# Minibinder variants against a bacterial nucleotidyl transferase domain protein

The target is a bacterial polymerase nucleotidyl transferase domain-containing protein.

Target sequence: MISEQTIQQAAHLLGEAAKPAKVILFGSYARGDARESSDLDFLVIEPELRDKFNEMVRLRQVLRPLRVPVDILVYSQEEINQQQGACSTAVYWALREGRVLYDTAH

Starting minibinder: SMSIEELKRRFYELFRRLMESEDDAEVRRLARQLAVVARQLFLKAELPGLKQFERAYREAMASSEPEAWRDVFSAIMTLVTFLIPAKQ

Co-folded model of the target and the binder:
Amino acid sequence: MISEQTIQQAAHLLGEAAKPAKVILFGSYARGDARESSDLDFLVIEPELRDKFNEMVRLRQVLRPLRVPVDILVYSQEEINQQQGACSTAVYWALREGRVLYDTAH
Amino acid sequence: SMSIEELKRRFYELFRRLMESEDDAEVRRLARQLAVVARQLFLKAELPGLKQFERAYREAMASSEPEAWRDVFSAIMTLVTFLIPAKQ
């Protein structure tokens, strides 16, 4: 099981690398039903996002030294605002039930 | 042609083999096969970032660093997991 300290470290690293940004933990670790095989799931929201895929790759590289299994979704604030009524289930649940662990998106 | 679910299963199978392999020639061969399946997933599931994926893939393969292409395909794994049809 990945510790709360490691989760906070990961969120801080993501936030510092992506700032200004909001980092939301979601999925089994946010719900409290994680198992040994569970990944950490993060939603990273950036005010502007030029290249979503490359940012996902870059942020994975930022976490590589922690050696933890992660999923990182990256969205611009505009994309999040446009999710009304037609959104990915993961993004919908992250925004509704996720834990905001880093927030400098201003 | 293959359904999105069949493409996902094929991607998972190839991805697992790529991550478990210690043979660089096999890893390169699997990476090329994964790139074909990934392209089909981007197109069929209308995933964002196909051009960016193709650029990142070419750069990773040119670097000769196995970790570079593992990062690219791990990012695709995340997209596949969370952006293709929701589970209840």

Every structure and binding outcome here is a computed prediction, presumably reasonable but not measured.

## 1. A75W

Can the A75W variant be expected to out-bind the starting design?

Prediction: No, it falls short. Binder Ala75, in helix 4, rests against target Phe53 and Met56. With tryptophan there, the binder cannot be placed on the target with confidence. The indole ring probably needs more room than this hydrophobic patch offers. The starting design remains the running best.

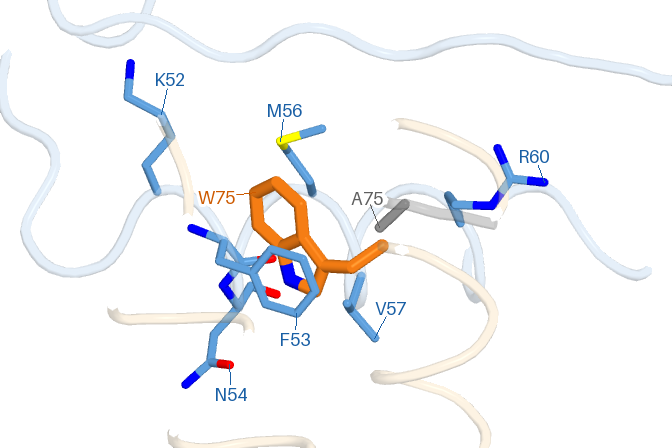
A75W overlaid on the earlier pose, with the old side chain gray, the new one orange and target residues, including Phe53 and Met56, blue. Here and below, any dashes link polar atoms that lie close in one sampled model; the text counts only contacts that most of the models share.

## 2. F82Y

Is the predicted binding of F82Y better than, worse than or the same as that of the running best?

Prediction: Worse. Binder Phe82, in helix 4, nestles among target Phe26, Asp41, Asp71, Leu73 and Ala90. Tyrosine adds only a hydroxyl, yet the variant has no reliable bound arrangement. That group may crowd the site or be costly to bury.

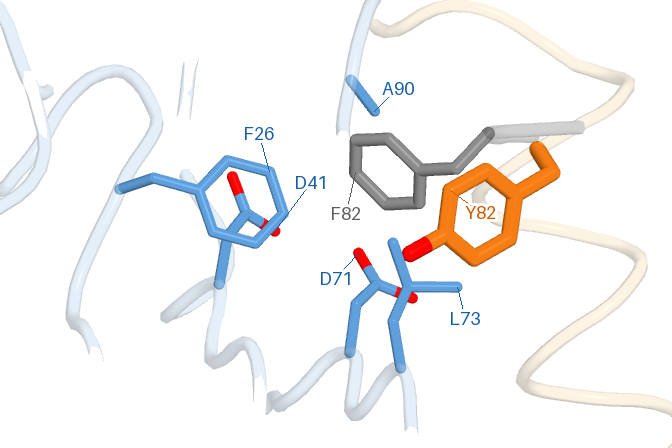
F82Y overlaid on the earlier pose, among target Phe26, Asp41, Asp71, Leu73 and Ala90.

## 3. D71A/L83F

True or false: D71A/L83F is predicted to outperform the running best in binding the target.

Prediction: False, it underperforms. In helix 4, binder Asp71 contacts target Gln61 and forms a salt bridge with target Arg64, while binder Leu83 only grazes target Tyr75 and Ser88. The variant's placement is uncertain. Losing the bridge without compensation may hurt, but the two mutations cannot be judged separately.

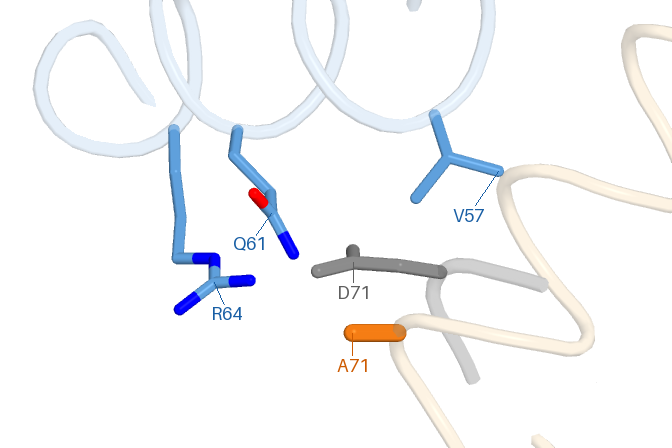
D71A overlaid on the earlier pose, near target Val57, Gln61 and Arg64.

## 4. M77K

Can M77K out-bind the running best in the modelled complex?

Prediction: Yes, it can, by a wide margin. Binder Met77, in helix 4, has no consistent partner on the target. Lys77 forms salt bridges with target Asp39 and Asp71, and placing a flexible, positive side chain beside this acidic pair likely explains the gain. This variant becomes the running best.

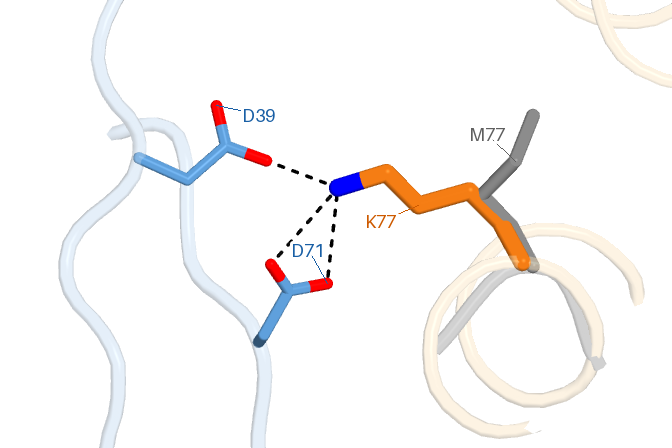
M77K with target Asp39 and Asp71.

## 5. I76V

Is I76V expected to bind better than, worse than or the same as the running best?

Prediction: Far better. Binder residue 76, in helix 4, lies against target Phe53 as either isoleucine or valine, so the contacts do not explain the gain. Valine is one carbon smaller and may let the helix settle more comfortably beside the ring. I76V is carried forward with M77K.

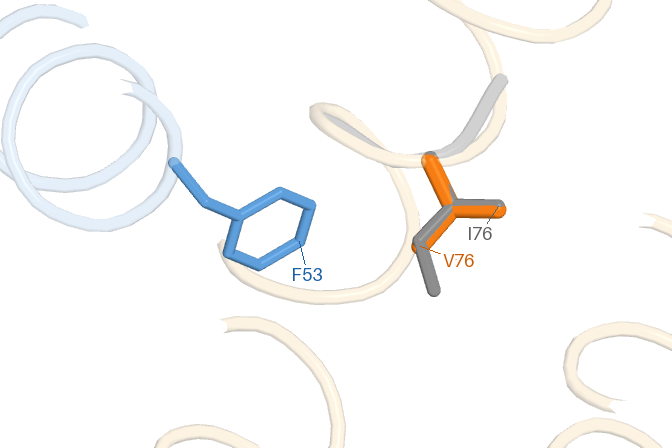
I76V beside target Phe53.

## 6. F53T/D71K

True or false: F53T/D71K would surpass the running best in predicted binding.

Prediction: False, it would fall far behind. Binder Phe53, in helix 3, meets the target's own Phe53, and binder Asp71 pairs with target Arg64. No dependable complex emerges for the variant. Threonine removes an aromatic partner and lysine brings positive charge toward an arginine, so either mutation could be responsible.

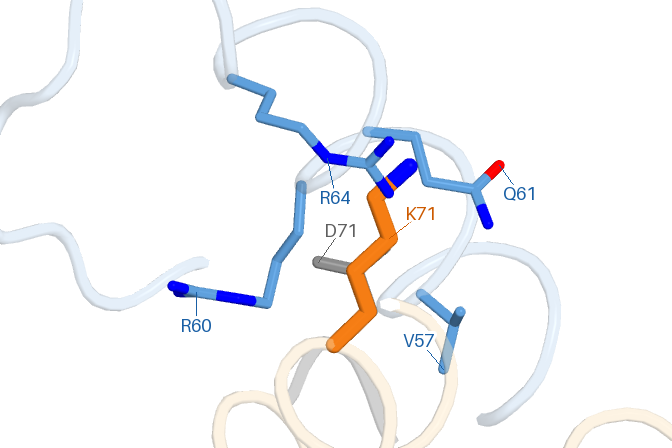
D71K overlaid on the earlier pose, near target Arg60, Gln61 and Arg64.

## 7. T78S

Can T78S be expected to bind more tightly than the running best?

Prediction: No, it falls short. Binder Thr78, in helix 4, hydrogen-bonds to target Asp71 and also touches target Met56 and Leu73. Serine keeps that bond and adds one to the backbone of target Ile72, while binder Asp71 gains one to target Gln61. However, residue 78 loses both hydrophobic contacts, suggesting that threonine's methyl group is worth more than the extra hydrogen bonds.

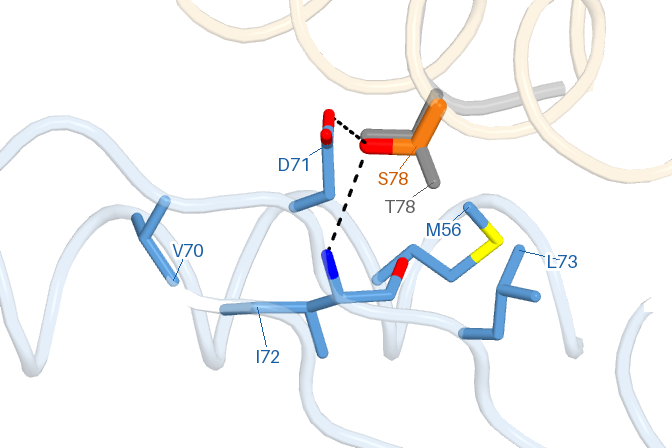
T78S with target Met56, Asp71, Ile72 and Leu73.

## 8. D71N

For predicted binding, is D71N better than, worse than or the same as the running best?

Prediction: Far worse. Asparagine is nearly the same shape as binder Asp71 but cannot form its salt bridge with target Arg64, and the variant finds no convincing position on the target. The likely cost is giving up the charge with little to offer in exchange.

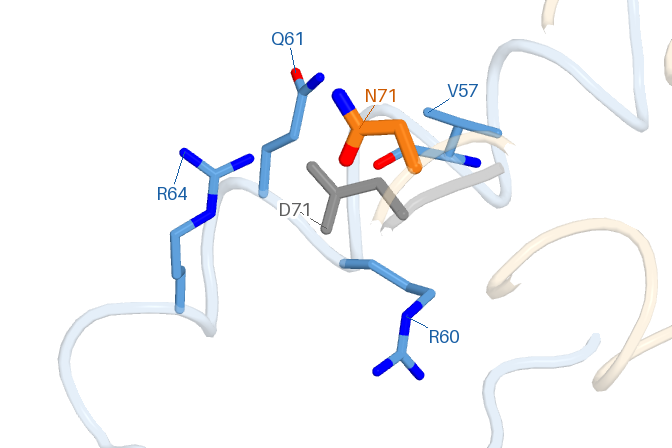
D71N overlaid on the earlier pose, near target Arg60, Gln61 and Arg64.

## 9. D71Q

True or false: D71Q is expected to outperform the running best in binding.

Prediction: False, it underperforms badly. Binder Gln71 only brushes target Val57, Arg60, Gln61 and Arg64. The aspartate's salt bridge is gone, as is a hydrogen bond between binder Ser74 and target Arg60. A longer amide apparently does not make up for the lost charge either.

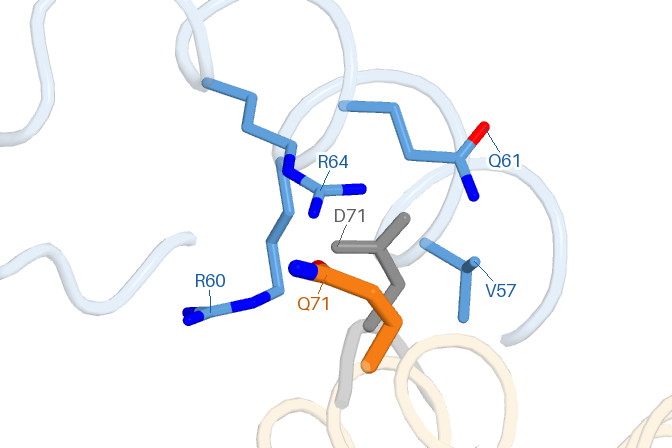
D71Q with target Val57, Arg60, Gln61 and Arg64.

## 10. A75G

Can A75G beat the running best in predicted binding?

Prediction: No, it falls far short. Binder Ala75 sits snugly against target Phe53 and Met56, whereas glycine makes only faint contact with them and with target Arg60. Removing the methyl group probably leaves a gap and may loosen the helix. Together with A75W, this suggests a space suited to alanine.

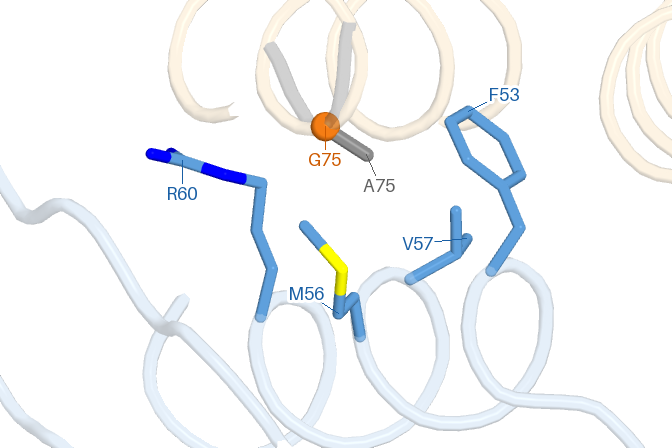
A75G with target Phe53, Met56, Val57 and Arg60.

## 11. R55K/D71W

Is R55K/D71W predicted to bind better than, worse than or the same as the running best?

Prediction: Worse. Binder Arg55, in helix 3, forms a salt bridge with target Asp51 that lysine does not maintain. Binder Trp71 lies along target Arg60, Gln61 and Arg64 but lacks the aspartate's bridge, and binder Glu67 loses contact with target Arg64. The ring's packing seems not to cover these losses, though neither mutation is tested alone.

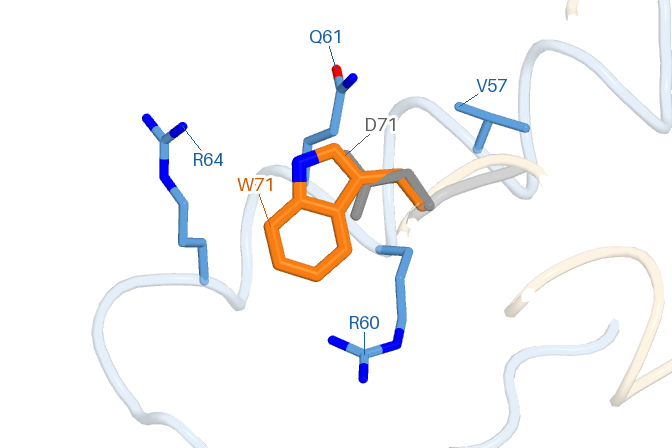
D71W with target Val57, Arg60, Gln61 and Arg64.

## 12. A56F/A75L

True or false: A56F/A75L would outperform the running best in computed binding.

Prediction: False, it would do far worse. Binder residue 56, in helix 3, still touches target Phe53, and binder residue 75 still touches target Phe53 and Met56. However, binder Val72 and Val76 both lose their hold on target Phe53. One or both larger side chains probably prop the surfaces apart.

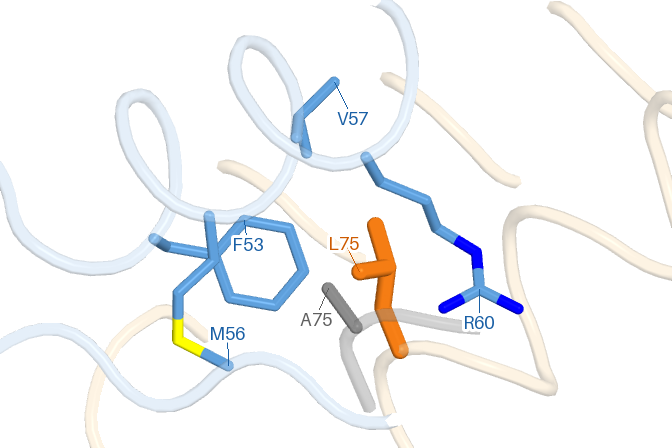
A75L with target Phe53, Met56, Val57 and Arg60.

## 13. E67Q/F82Y

Can E67Q/F82Y be expected to out-bind the running best?

Prediction: No, it falls far short. Binder Glu67, in helix 4, leans on target Arg64, and binder Phe82 occupies the site around target Phe26 and Leu73. The variant's docking is too uncertain to assign contacts. F82Y is unfavorable alone in variant 2 and probably contributes here, while the effect of E67Q is unresolved.

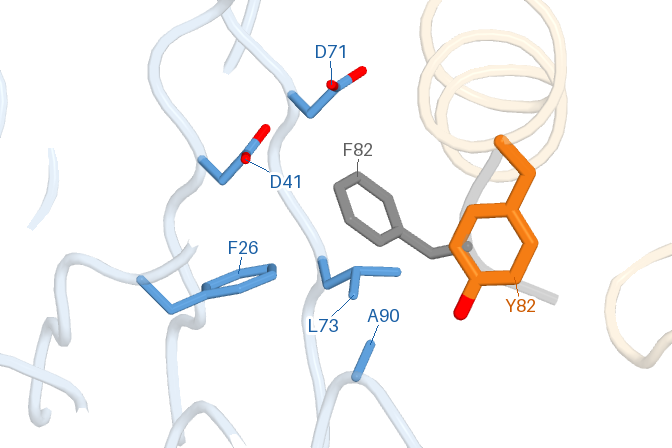
F82Y overlaid on the earlier pose, near target Phe26, Leu73 and Ala90.

## 14. V72M/F82R

Is the modelled binding of V72M/F82R better than, worse than or the same as that of the running best?

Prediction: Far worse. Binder residue 72, in helix 4, keeps its contact with target Phe53, though binder Gln52 loses its own. Binder Arg82 forms salt bridges with target Asp41 and Asp71 and still touches target Leu73, but gives up target Phe26 and Ala90. Binder Asp71 gains a hydrogen bond to target Gln61. The new polar contacts may be a poor trade for aromatic packing, although methionine's bulk could also matter.

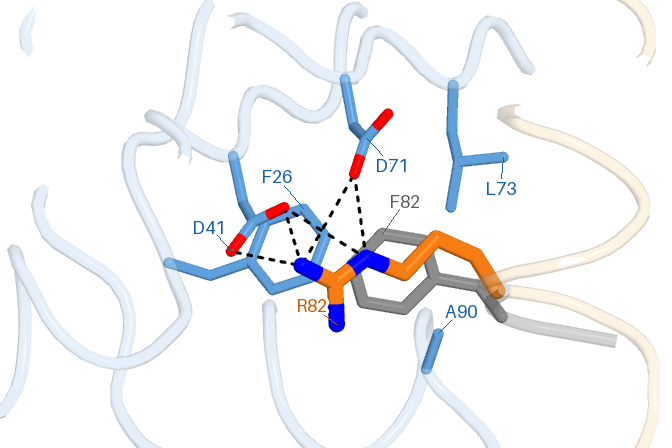
F82R with target Phe26, Asp41, Asp71, Leu73 and Ala90.

## 15. W69L/S74G

True or false: W69L/S74G is predicted to bind more strongly than the running best.

Prediction: True, it outperforms it. Both positions lie in helix 4, where binder residue 69 has no lasting target contact before or after. Binder Ser74 hydrogen-bonds to target Arg60, which glycine only skims. Meanwhile, binder Glu65 gains a salt bridge with target Arg64, binder Asp71 gains contact with target Arg60, and binder Arg55 loses its bridge to target Asp51.

A small shift of the helix may favor the target's arginines, but neither mutation can be credited alone. Both join the running best.

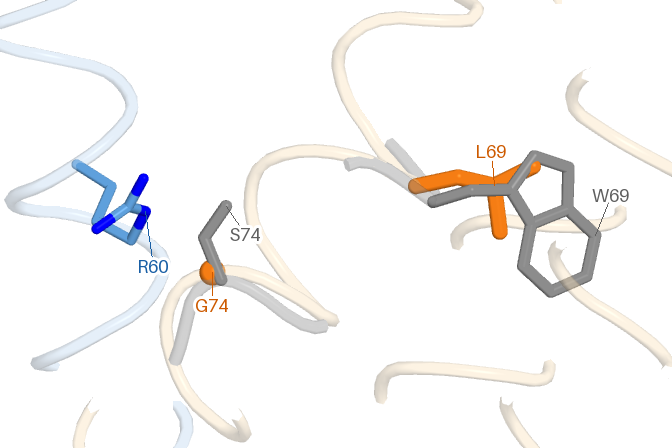
S74G and W69L, shown with target Arg60.

## 16. D71M

Can D71M out-bind the running best in the modelled complex?

Prediction: No, it roughly ties. Binder Met71 keeps the aspartate's contacts with target Arg60 and Gln61 but loses the bridge to target Arg64. Binder Thr78 and the backbone of binder Gly74 gain hydrogen bonds to target Arg60, and binder Ala75 reaches target Val57. These gains plausibly offset the loss, so the charge appears replaceable, at least alongside W69L/S74G. The running best keeps its aspartate.

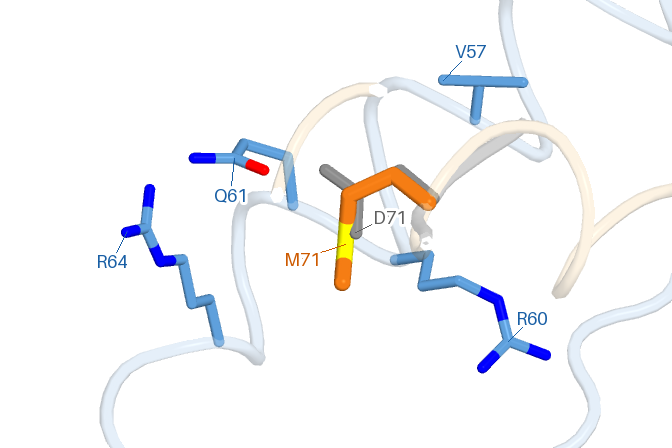
D71M with target Val57, Arg60, Gln61 and Arg64.

## 17. Q52H/L79V

Is Q52H/L79V expected to bind better than, worse than or the same as the running best?

Prediction: About the same. Binder Gln52, in helix 3, touches target Asp51 and Phe53. Histidine adds a hydrogen bond to the former and lets go of the latter. In helix 4, binder Val79 meets target Phe53 and Met56 just as leucine does. The mutations may each be harmless or may cancel out, and neither is carried forward.

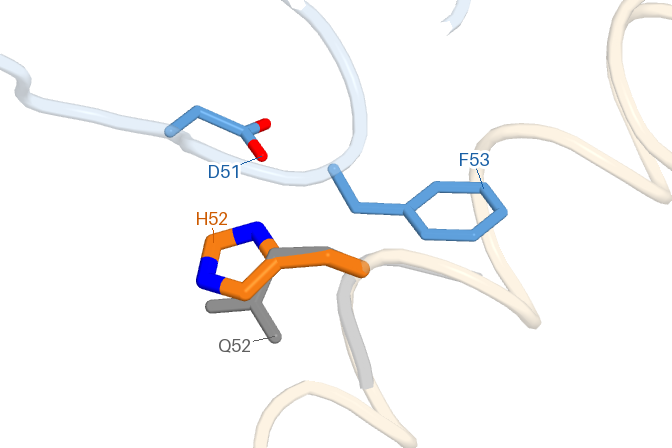
Q52H with target Asp51 and Phe53.

## 18. V72A

True or false: V72A would outperform the running best in predicted binding.

Prediction: False, the two would roughly tie. Binder Val72 presses against target Phe53 and Val57, which alanine scarcely reaches, while binder Arg55 regains its salt bridge with target Asp51. Either the valine contributes little or the bridge compensates. The running best keeps valine.

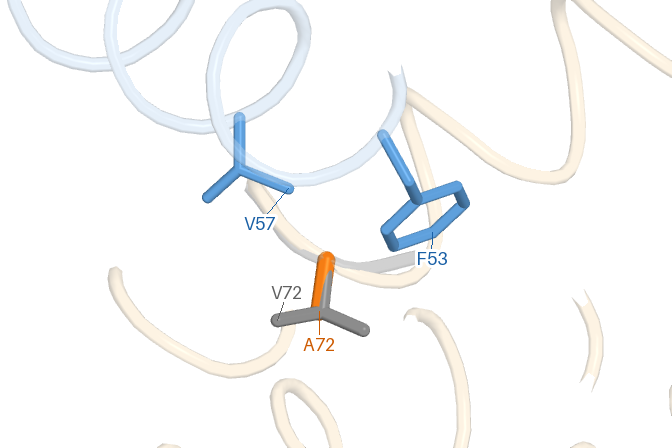
V72A with target Phe53 and Val57.

## 19. V72W

Can V72W be expected to out-bind the running best?

Prediction: No, it falls far short. Binder Trp72 retains the valine's contacts with target Phe53 and Val57, but other pairs separate: binder Gln52 from target Asp51, binder Phe53 from target Phe53, and binder Asp71 from target Arg60. The large ring probably acts as a wedge.

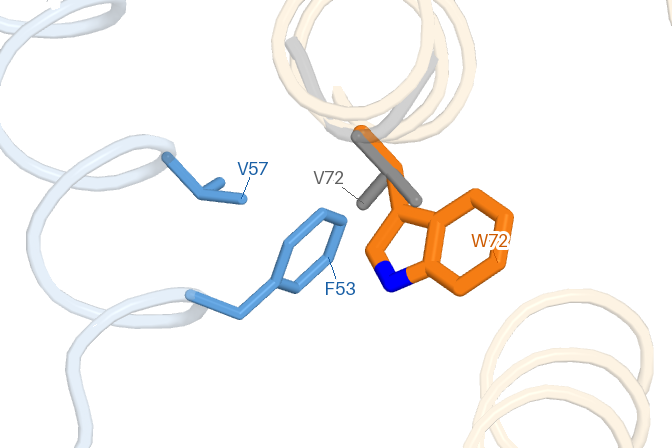
V72W with target Phe53 and Val57.

## The overall best design

The best design is variant 15, which carries W69L/S74G/I76V/M77K. It is predicted to bind far better than the starting design, and its interface is modelled with confidence.

Final sequence: SMSIEELKRRFYELFRRLMESEDDAEVRRLARQLAVVARQLFLKAELPGLKQFERAYREAMASSEPEALRDVFGAVKTLVTFLIPAKQ

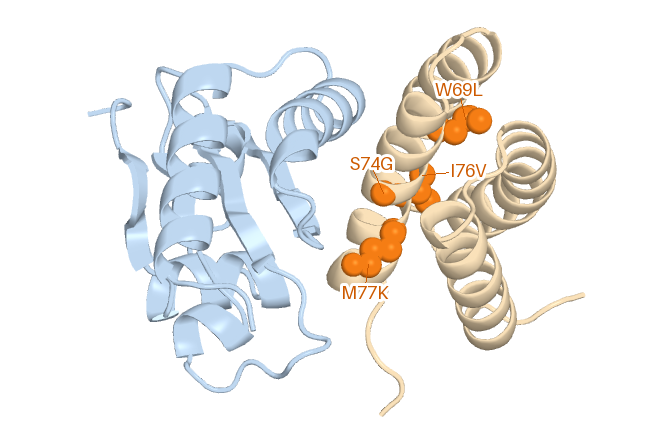
The whole final complex, with the target pale blue, the binder pale orange and the side chains that differ from the start as orange spheres.

## What this target wants from a binder

The predictions favor a close hydrophobic fit around target Phe53 and Met56. Binder helix 4 supplies most of it through Val72, Ala75, Val76 and Leu79, supported by Gln52, Phe53 and Ala56 in helix 3. Compact side chains suit the center: alanine at 75, valine over isoleucine at 76, and valine or alanine at 72. Further along the binder, Thr78 offers both a hydrogen bond and a methyl group, and Phe82 puts a plain aromatic ring against target Phe26, Leu73 and Ala90.

Around this core, the predictions favor complementary charge, most clearly binder Lys77 beside target Asp39 and Asp71. Binder position 71, facing target Arg60, Gln61 and Arg64, suits aspartate, although methionine ties in the final design. Binder Leu69 and Gly74 are favored as a pair.

The predictions argue against tryptophan at binder position 72 or 75, glycine at 75, serine at 78, tyrosine at 82, and asparagine or glutamine at 71. New hydrogen bonds and salt bridges are not reliably favored when they come at the expense of close hydrophobic packing.